# Tuning a minibinder against NusG

NusG is a bacterial transcription termination and antitermination protein. The site considered here lies toward its C-terminus, where strands and loops present hydrophobic side chains among polar and charged groups.

Target sequence: MAFQWYAIQTYSGSELSVKRAIEQLVADYGMEDKVERIVVPTEEVIEVKNGEKKITERTLYPGYAFAHIDLDTDLWHKIQSLPRVSRFIGEQKTPTALTEADIKVILDKMEQKAAPRPKVDFETGEMVRIVDGPFANFTGMVEEYDLDHGKLKLNVSIFGRNTPVEILYTQVEKII

Starting minibinder, 68 residues: SLFERFAAKRQRQFEAIVAELAKMSDEELVELFAEFEEEAWIFIGAMRDPRLKRRFRRIAERAERRRQ

Here is the predicted structure of the unmutated complex.
């Protein structure tokens, strides 16, 4: 019918392998007319590993891949049967197309990513401020981070009590 | 949507903290909010339960008067 954007939940860390599996499935079954693109939104960061400077990719939405597809029952079941695919996002296990607002946010972030830029790495013990959600404007200390999955585990002080909060890179900012 | 799932998890965590604080006496909360005055107003601003929000706002106002 018409191409729409869908979110596919994957096992964390498997987003790119799921993307490749869907692309292979499309090639194997000749379904190119039903699949326009599969995206795993990432940013490129410069990191030092084993004394070498290299560019790596970090996912913006860990555990999710996004598909611009003309979805039908056959394609839905084929994709959902792939390894490391949990499900399509939607009501009652039925895929629901992303809203225009949701997809606009994702696409705008992808368009702004024109070239690799250094990203500020987080270090254990660094203080960050939360900028989104109910904990907005609270500060927390980075306890650990997973750059490959784009997640931070923070120790947030709330009225003097340490509260563990897991949050995305995009939802914090450094405090000087 | 995808973003609703992440928001729901954090919201449940926040509401658990609200519930824990609501068990404290008003006098205990006045002392707590006096110590963490700016944080108290940030926290109250994020609360969704209007009855608890009104109670906590009154307590924060008491805490401010206590500092004079």
């Amino acid at each position: 019918m018409a191409f729409q954007w869908y979110a596919i939940q994957t096992y964390s860390g498997s987003e790119l392998s799921v993307k490749r599996a869907i692309e292979q499935l499309v090639a194997d079954y000749g379904m190119e007319d039903k699949v326009e693109r599969i995206v795993v939104p990432t940013e490129e960061v410069i990191e030092v590993k084993n004394g070498e400077k290299k560019i790596t990719e970090r996912t913006l939405y860990p555990g999710y891949a996004f598909a611009h597809i003309d979805l039908d029952t056959d394609l839905w079941h084929k994709i959902q049967s792939l390894p490391r695919v949990s499900r399509f996002i939607g009501e009652q296990k039925t895929p629901t197309a992303l809203t225009e607002a949701d997809i606009k946010v994702i696409l705008d972030k992808m368009e702004q990513k024109a070239a690799p830029r250094p990203k500020v790495d987080f270090e254990t013990g660094e203080m960050v401020r939360i900028v989104d959600g109910p904990f907005a404007n609270f500060t927390g200390m980075v306890e650990e981070y997973d750059l490959d999955h784009g997640k931070l585990k923070l120790n947030v002080s709330i009225f003097g009590r340490n509260t563990p909060v897991e949050i995305l890179y995009t939802q914090v900012e450094k405090i000087i | 949507s995808l973003f609703e799932r992440f928001a729901a998890k954090r919201q449940r965590q926040f509401e658990a903290i609200v519930a824990e604080l609501a068990k404290m006496s008003d006098e205990e909360l006045v002392e707590l909010f006096a110590e963490f005055e700016e944080e108290a107003w940030i926290f109250i601003g994020a609360m969704r339960d209007p009855r608890l929000k009104r109670r906590f706002r009154r307590i924060a106002e008491r805490a401010e008067r206590r500092r004079q």

The binder's helix 1 lay along target Pro134 and Phe135, while helices 2 and 3 gathered around target Phe159. All structures and outcomes were computed, not measured by experiment.

## 1. Arginine 10 to phenylalanine

This trial evaluated arginine 10 to phenylalanine, and the result was predicted to bind more loosely than the start. In helix 1, the arginine had rested against target Pro134, Phe135 and Ile167 and hydrogen-bonded to Gln171. The variant could not be placed reliably, so its contacts offered no explanation.

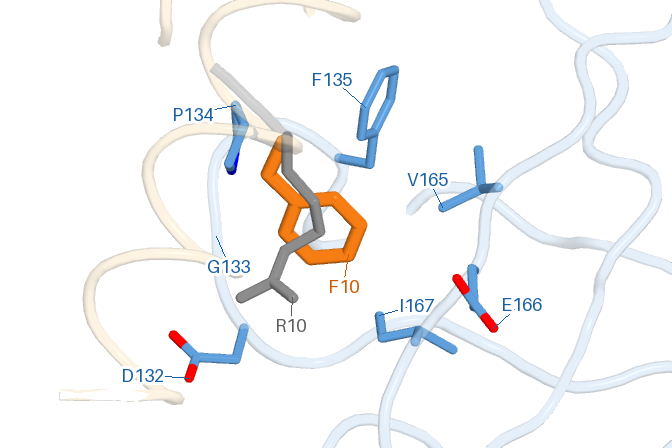
Arginine 10 (gray) to phenylalanine (orange), overlaid on the earlier pose, with target residues including Pro134, Phe135 and Ile167 in blue. Each close-up shows one of several predicted models, with close polar atoms joined by dashes; the discussion ignores those that don't recur across predictions.

## 2. Arginine 10 to glutamine

With arginine 10 swapped to glutamine, the binder was predicted to outperform the start and became the current lead, the basis for further swaps. Glutamine kept the contacts with target Pro134, Phe135 and Gln171, lost Ile167, and added a hydrogen bond to the Glu166 backbone. A shorter, neutral side chain probably suited this partly hydrophobic spot.

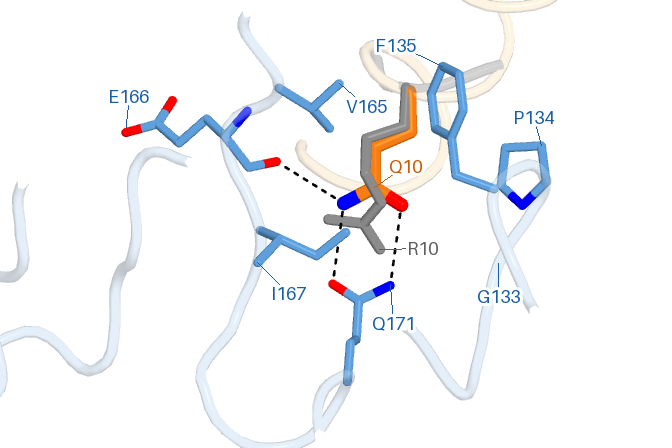
Arginine 10 to glutamine, beside target Pro134, Phe135, Glu166 and Gln171.

## 3. Glutamine 10 to leucine

Next came glutamine 10 to leucine, predicted to be about level with the current lead. Leucine gave up the hydrogen bonds but nestled against target Pro134, Phe135 and Ile167, so hydrophobic contact may have compensated. Glutamine stayed.

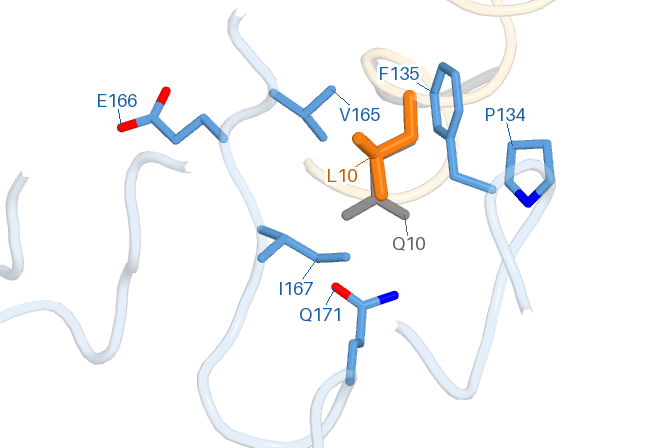
Glutamine 10 to leucine, beside target Pro134, Phe135 and Ile167.

## 4. Glutamate 39 to aspartate, alanine 46 to asparagine

The swaps evaluated were glutamate 39 to aspartate and alanine 46 to asparagine, and predicted binding was tighter than the current lead's. Both helix 3 swaps were carried forward.

Binder Asp39 kept the hydrogen bond to the target's Phe159 backbone and still touched Phe138, though no longer Ile158. Where alanine had only grazed target Pro134, binder Asn46 hydrogen-bonded to the backbone of target Pro134 and Ala136. Elsewhere, binder Gln10 and Ile17 lost contact with target Phe135 and Ile158, respectively. An amide pairing with exposed loop backbone was a plausible source of the gain, but neither swap was tested alone.

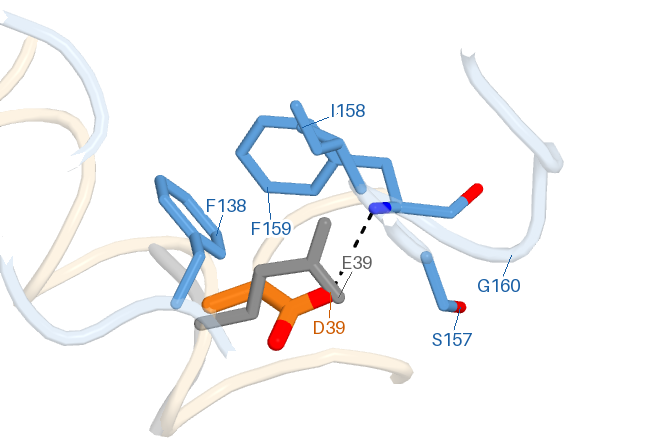
Glutamate 39 to aspartate, beside target Phe138, Ile158 and Phe159.

## 5. Phenylalanine 3 to tyrosine, phenylalanine 36 to asparagine

With phenylalanine 3 changed to tyrosine and phenylalanine 36 to asparagine, the binder was predicted to match the current lead. Binder Phe3 had hardly reached the target, whereas tyrosine hydrogen-bonded to target Asp132 and met Leu168 and Gln171. In the binder's loop, Asn36 kept target Phe159 but lost Gly160. A gain and a loss may have cancelled, and neither swap was kept.

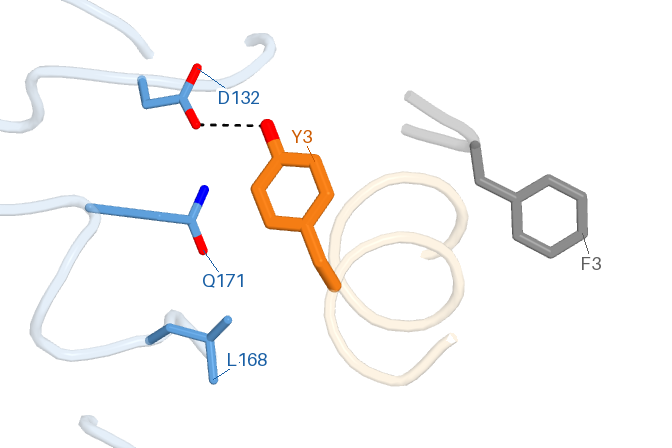
Phenylalanine 3 to tyrosine, beside target Asp132, Leu168 and Gln171.

## 6. Phenylalanines 33 and 43 to tyrosine

Next were phenylalanine 33 to tyrosine and phenylalanine 43 to tyrosine, predicted to bind far more loosely than the current lead. Both rings still met target Phe159, and binder Tyr43 kept target Phe138 and added Ile158. The contacts did not explain the drop, though burying hydroxyls without partners can be costly.

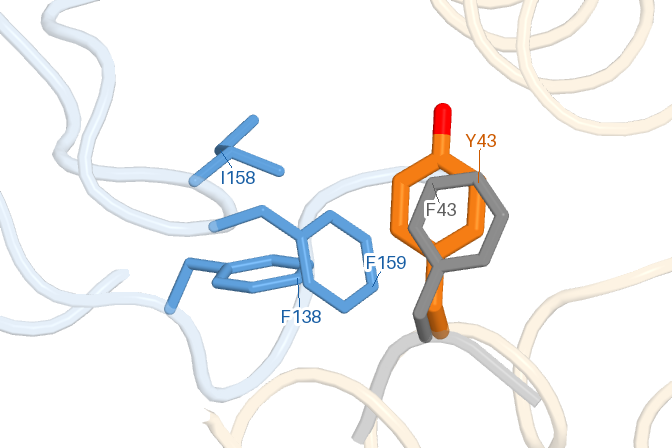
Phenylalanine 43 to tyrosine, beside target Phe138, Ile158 and Phe159.

## 7. Phenylalanine 14 to tyrosine, aspartate 39 to serine

This trial evaluated phenylalanine 14 to tyrosine with aspartate 39 to serine, and computed binding was looser than the current lead's. Binder Tyr14 still lay against target Pro134 and Phe135. Serine lost the hydrogen bond to the target's Phe159 backbone and only brushed Phe138 and Phe159. It was perhaps too short, although the tyrosine could also have contributed.

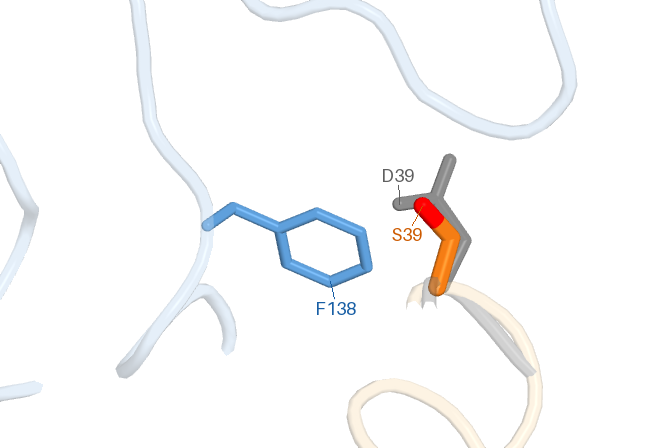
Aspartate 39 to serine, beside target Phe138.

## 8. Alanine 40 to leucine

With alanine 40 swapped to leucine, the binder was predicted to underperform the current lead. This helix 3 alanine had sat against target Phe159, which the larger leucine only skimmed. The space probably had room for little more than a methyl group.

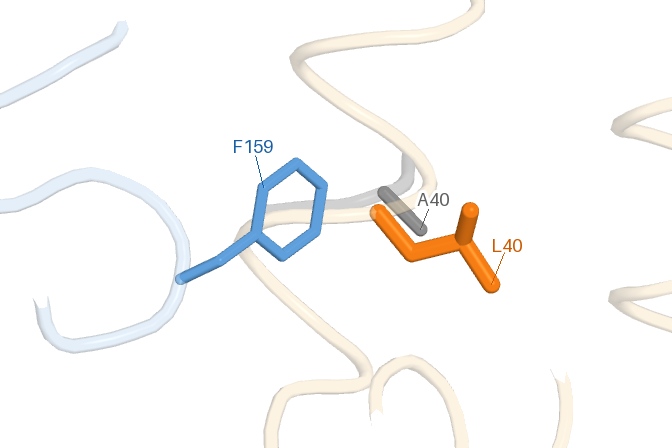
Alanine 40 to leucine, beside target Phe159.

## 9. Arginine 5 to lysine, glutamine 10 to tyrosine

Then came arginine 5 to lysine and glutamine 10 to tyrosine, expected to bind far more loosely than the current lead. Binder position 5 made no lasting contact either way. Tyrosine pressed against target Pro134, Phe135, Val165 and Ile167, but glutamine's hydrogen bonds vanished and the binder shifted. Together with trial 1, this suggested that position 10 accommodated aromatic rings poorly.

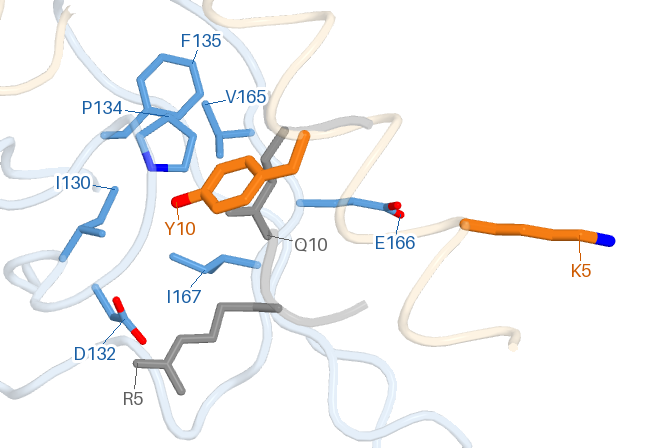
Glutamine 10 to tyrosine and arginine 5 to lysine, with target Pro134, Phe135, Val165 and Ile167.

## 10. Leucine 32 to tryptophan, aspartate 39 to phenylalanine

Under evaluation were leucine 32 to tryptophan and aspartate 39 to phenylalanine, and predicted binding fell far below the current lead's. Both original residues had touched target Phe159, the aspartate also bonding to its backbone. No dependable pose emerged, so crowding around that loop was only a guess.

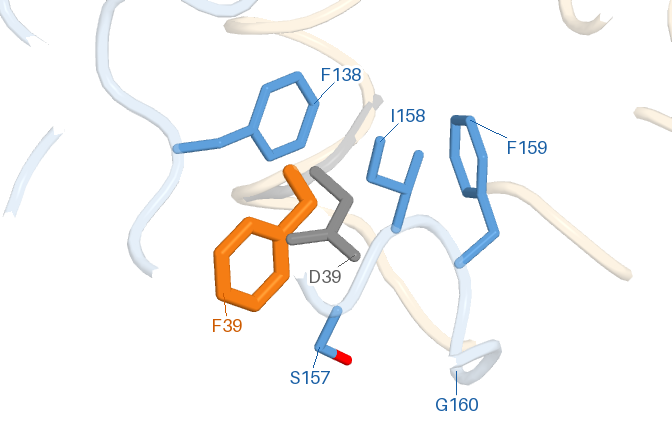
Aspartate 39 to phenylalanine, overlaid on the earlier pose beside target Phe138, Ile158 and Phe159.

## 11. Phenylalanine 6 to tryptophan

With phenylalanine 6 changed to tryptophan, the binder roughly matched the current lead in predicted binding. Tryptophan reached target Lys151 and Leu168, where phenylalanine had held no consistent contact. However, binder Arg5 came near target Arg87, and repulsion may have offset any benefit. The swap was set aside.

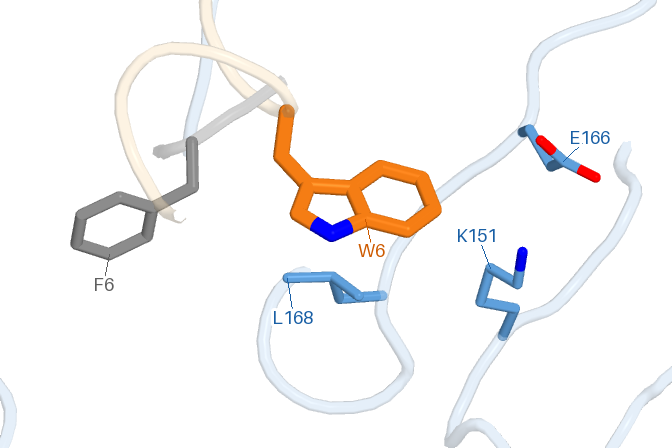
Phenylalanine 6 to tryptophan, beside target Lys151, Glu166 and Leu168.

## 12. Phenylalanine 3 to leucine, arginine 5 to alanine

Next were phenylalanine 3 to leucine and arginine 5 to alanine, predicted to be indistinguishable from the current lead. Binder position 3 traded glancing contact with target Leu98 and Asp102 for an equally faint touch on Leu168, while position 5 remained unengaged. Neither seemed to contribute much, and neither swap was kept.

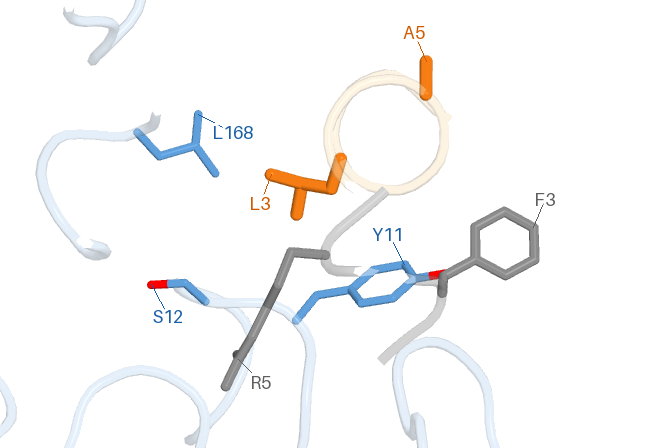
Phenylalanine 3 to leucine and arginine 5 to alanine, with target Tyr11, Ser12 and Leu168.

## 13. Leucine 2 to valine, phenylalanine 3 to tryptophan

This trial evaluated leucine 2 to valine with phenylalanine 3 to tryptophan, and modelled binding was about as tight as the current lead's. At this loosely engaged tip of helix 1, valine grazed target Glu44 and tryptophan settled on target Leu168. The added contact apparently counted for little, and the current lead stood.

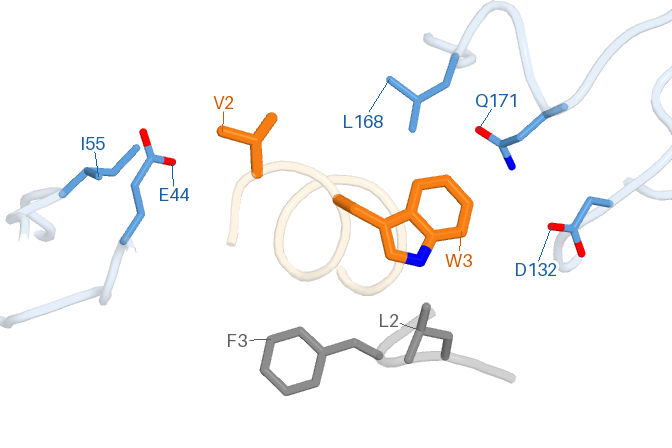
Phenylalanine 3 to tryptophan and leucine 2 to valine, with target Glu44, Asp132 and Leu168.

## 14. Phenylalanine 3 and alanine 7 to tyrosine

With phenylalanine 3 to tyrosine and alanine 7 to tyrosine in place, the binder was predicted to outperform the current lead, and both swaps were carried forward.

As in trial 5, binder Tyr3 hydrogen-bonded to target Asp132 and met Leu168 and Gln171. Binder Tyr7 covered target Gly133 and Pro134, which alanine had not engaged, and such residues offer a good resting surface for a ring. Binder Leu2 also gained target Leu168, and binder Gln10 gained target Phe135 and Ile167. The tyrosines may have seated helix 1 together, but their shares were not separated.

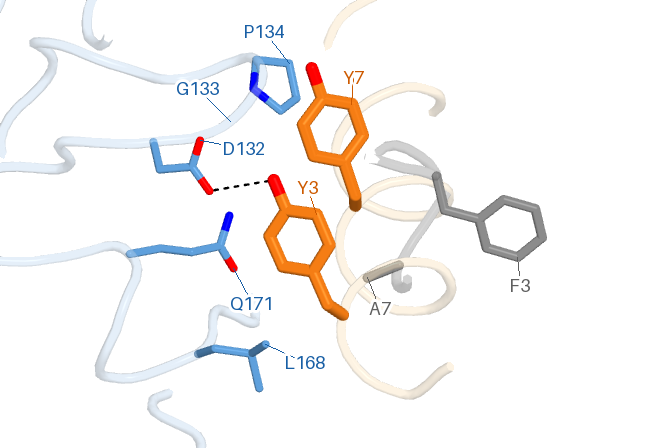
Phenylalanine 3 and alanine 7 to tyrosine, beside target Asp132, Gly133, Pro134 and Leu168.

## 15. Leucine 2 to phenylalanine

Then came leucine 2 to phenylalanine, predicted to bind more loosely than the current lead. The ring scarcely reached target Leu168, where leucine had rested. Binder Tyr3 also lost target Asp132 and Gln171, which binder Tyr7 took over, suggesting a less favorable seating of the helix tip.

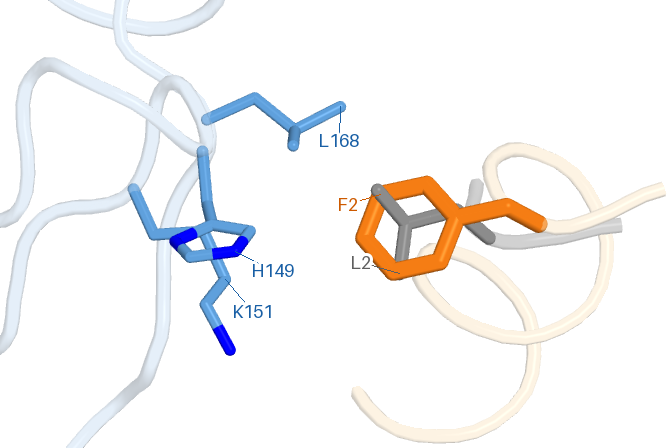
Leucine 2 to phenylalanine, beside target His149, Lys151 and Leu168.

## 16. Alanine 40 to isoleucine, glutamine 68 to leucine

The swaps evaluated were alanine 40 to isoleucine and glutamine 68 to leucine, and predicted binding was looser than the current lead's. Isoleucine still touched target Phe159, binder Phe43 gained target Ile158, and the binder's last residue stayed off the interface. The contacts gave no clear cause, but trial 8 also pointed to limited room at position 40.

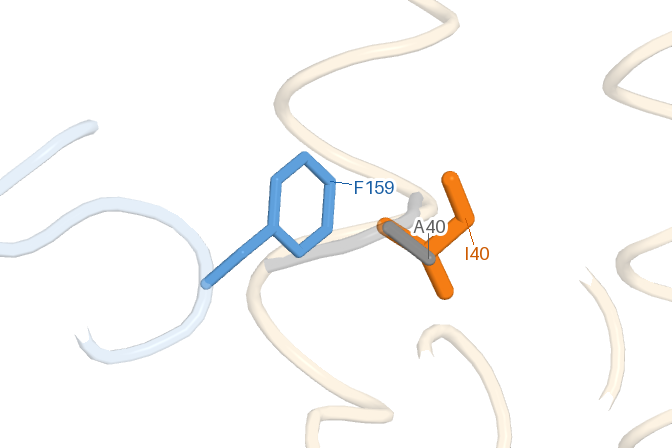
Alanine 40 to isoleucine, beside target Phe159.

## 17. Glutamine 13 to aspartate, isoleucine 42 to proline

With glutamine 13 changed to aspartate and isoleucine 42 to proline, the binder was expected to underperform the current lead. Aspartate kept target Phe135 but lost the hydrogen bond to the Pro164 backbone, probably because it lacked glutamine's donor group. Proline kept target Phe138, lost Asn137 and may have distorted helix 3. The binder also shifted, shedding contacts at positions 2 and 3, and either swap could have been responsible.

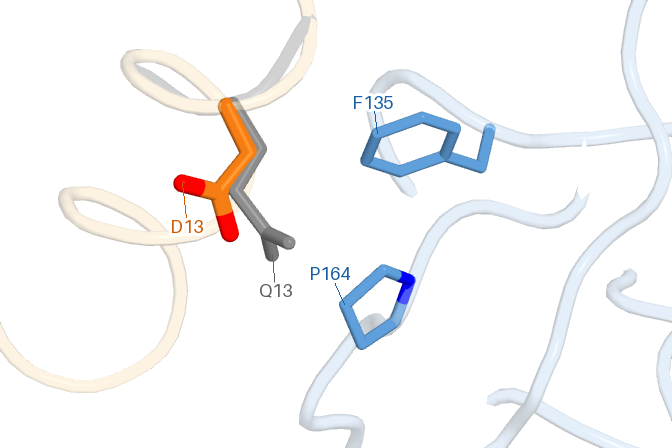
Glutamine 13 to aspartate, beside target Phe135 and Pro164.

## 18. Isoleucine 17 to lysine, phenylalanine 43 to valine

Next were isoleucine 17 to lysine and phenylalanine 43 to valine, predicted to bind more loosely than the current lead. Lysine left target Phe135 and only brushed Ile158 and Phe159. Valine still met target Phe138 and Phe159, while binder Leu2 and Tyr3 lost contacts and Tyr7 took over the bond to target Asp132. A charge beside hydrophobic residues, the loss of a ring, or both may have hurt.

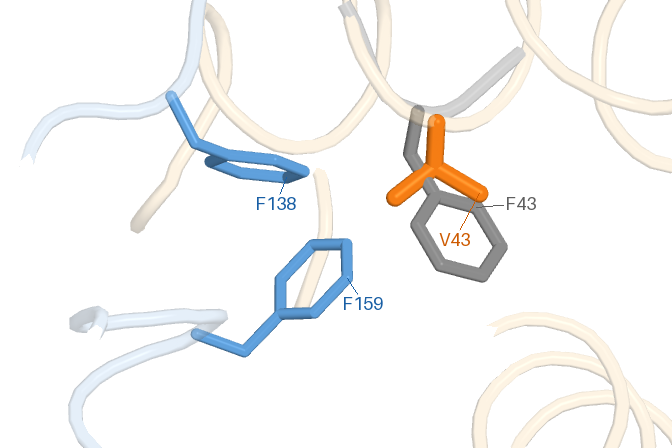
Phenylalanine 43 to valine, beside target Phe138 and Phe159.

## What the predictions favored

The best design came from trial 14 and was predicted to bind far better than the start, with a confidently modelled interface. It carried the swapped-in residues Tyr3, Tyr7, Gln10, Asp39 and Asn46.

Final sequence: SLYERFYAKQQRQFEAIVAELAKMSDEELVELFAEFEEDAWIFIGNMRDPRLKRRFRRIAERAERRRQ

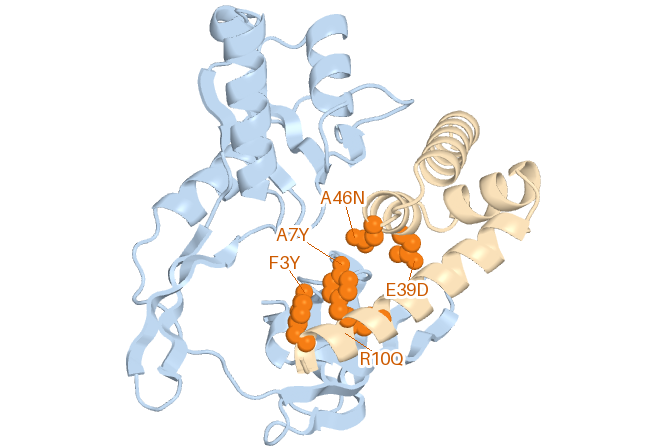
The final complex, with the target pale blue, the binder pale orange and side chains that differ from the start as orange spheres.

The predictions favored hydrophobic cover for the target's rings: binder Phe14 and Ile17 on target Phe135, and binder Leu32, Phe33, Phe43 and a small Ala40 around target Phe159. Around this core they favored polar side chains that reached the target's backbone, namely binder Gln10, Gln13, Asp39 and Asn46, although leucine served about as well at position 10. Early in helix 1, they favored leucine at position 2 against target Leu168, and tyrosines at 3 and 7 along the target's Asp132 to Pro134 loop.

They argued against aromatic rings at binder position 10, phenylalanine at 2 and bulk at 40. Paired swaps also warned, less specifically, against adding hydroxyls, charge or bulk to the hydrophobic core, shrinking Phe43, placing proline in helix 3, or giving up the backbone hydrogen bonds made by positions 13 and 39.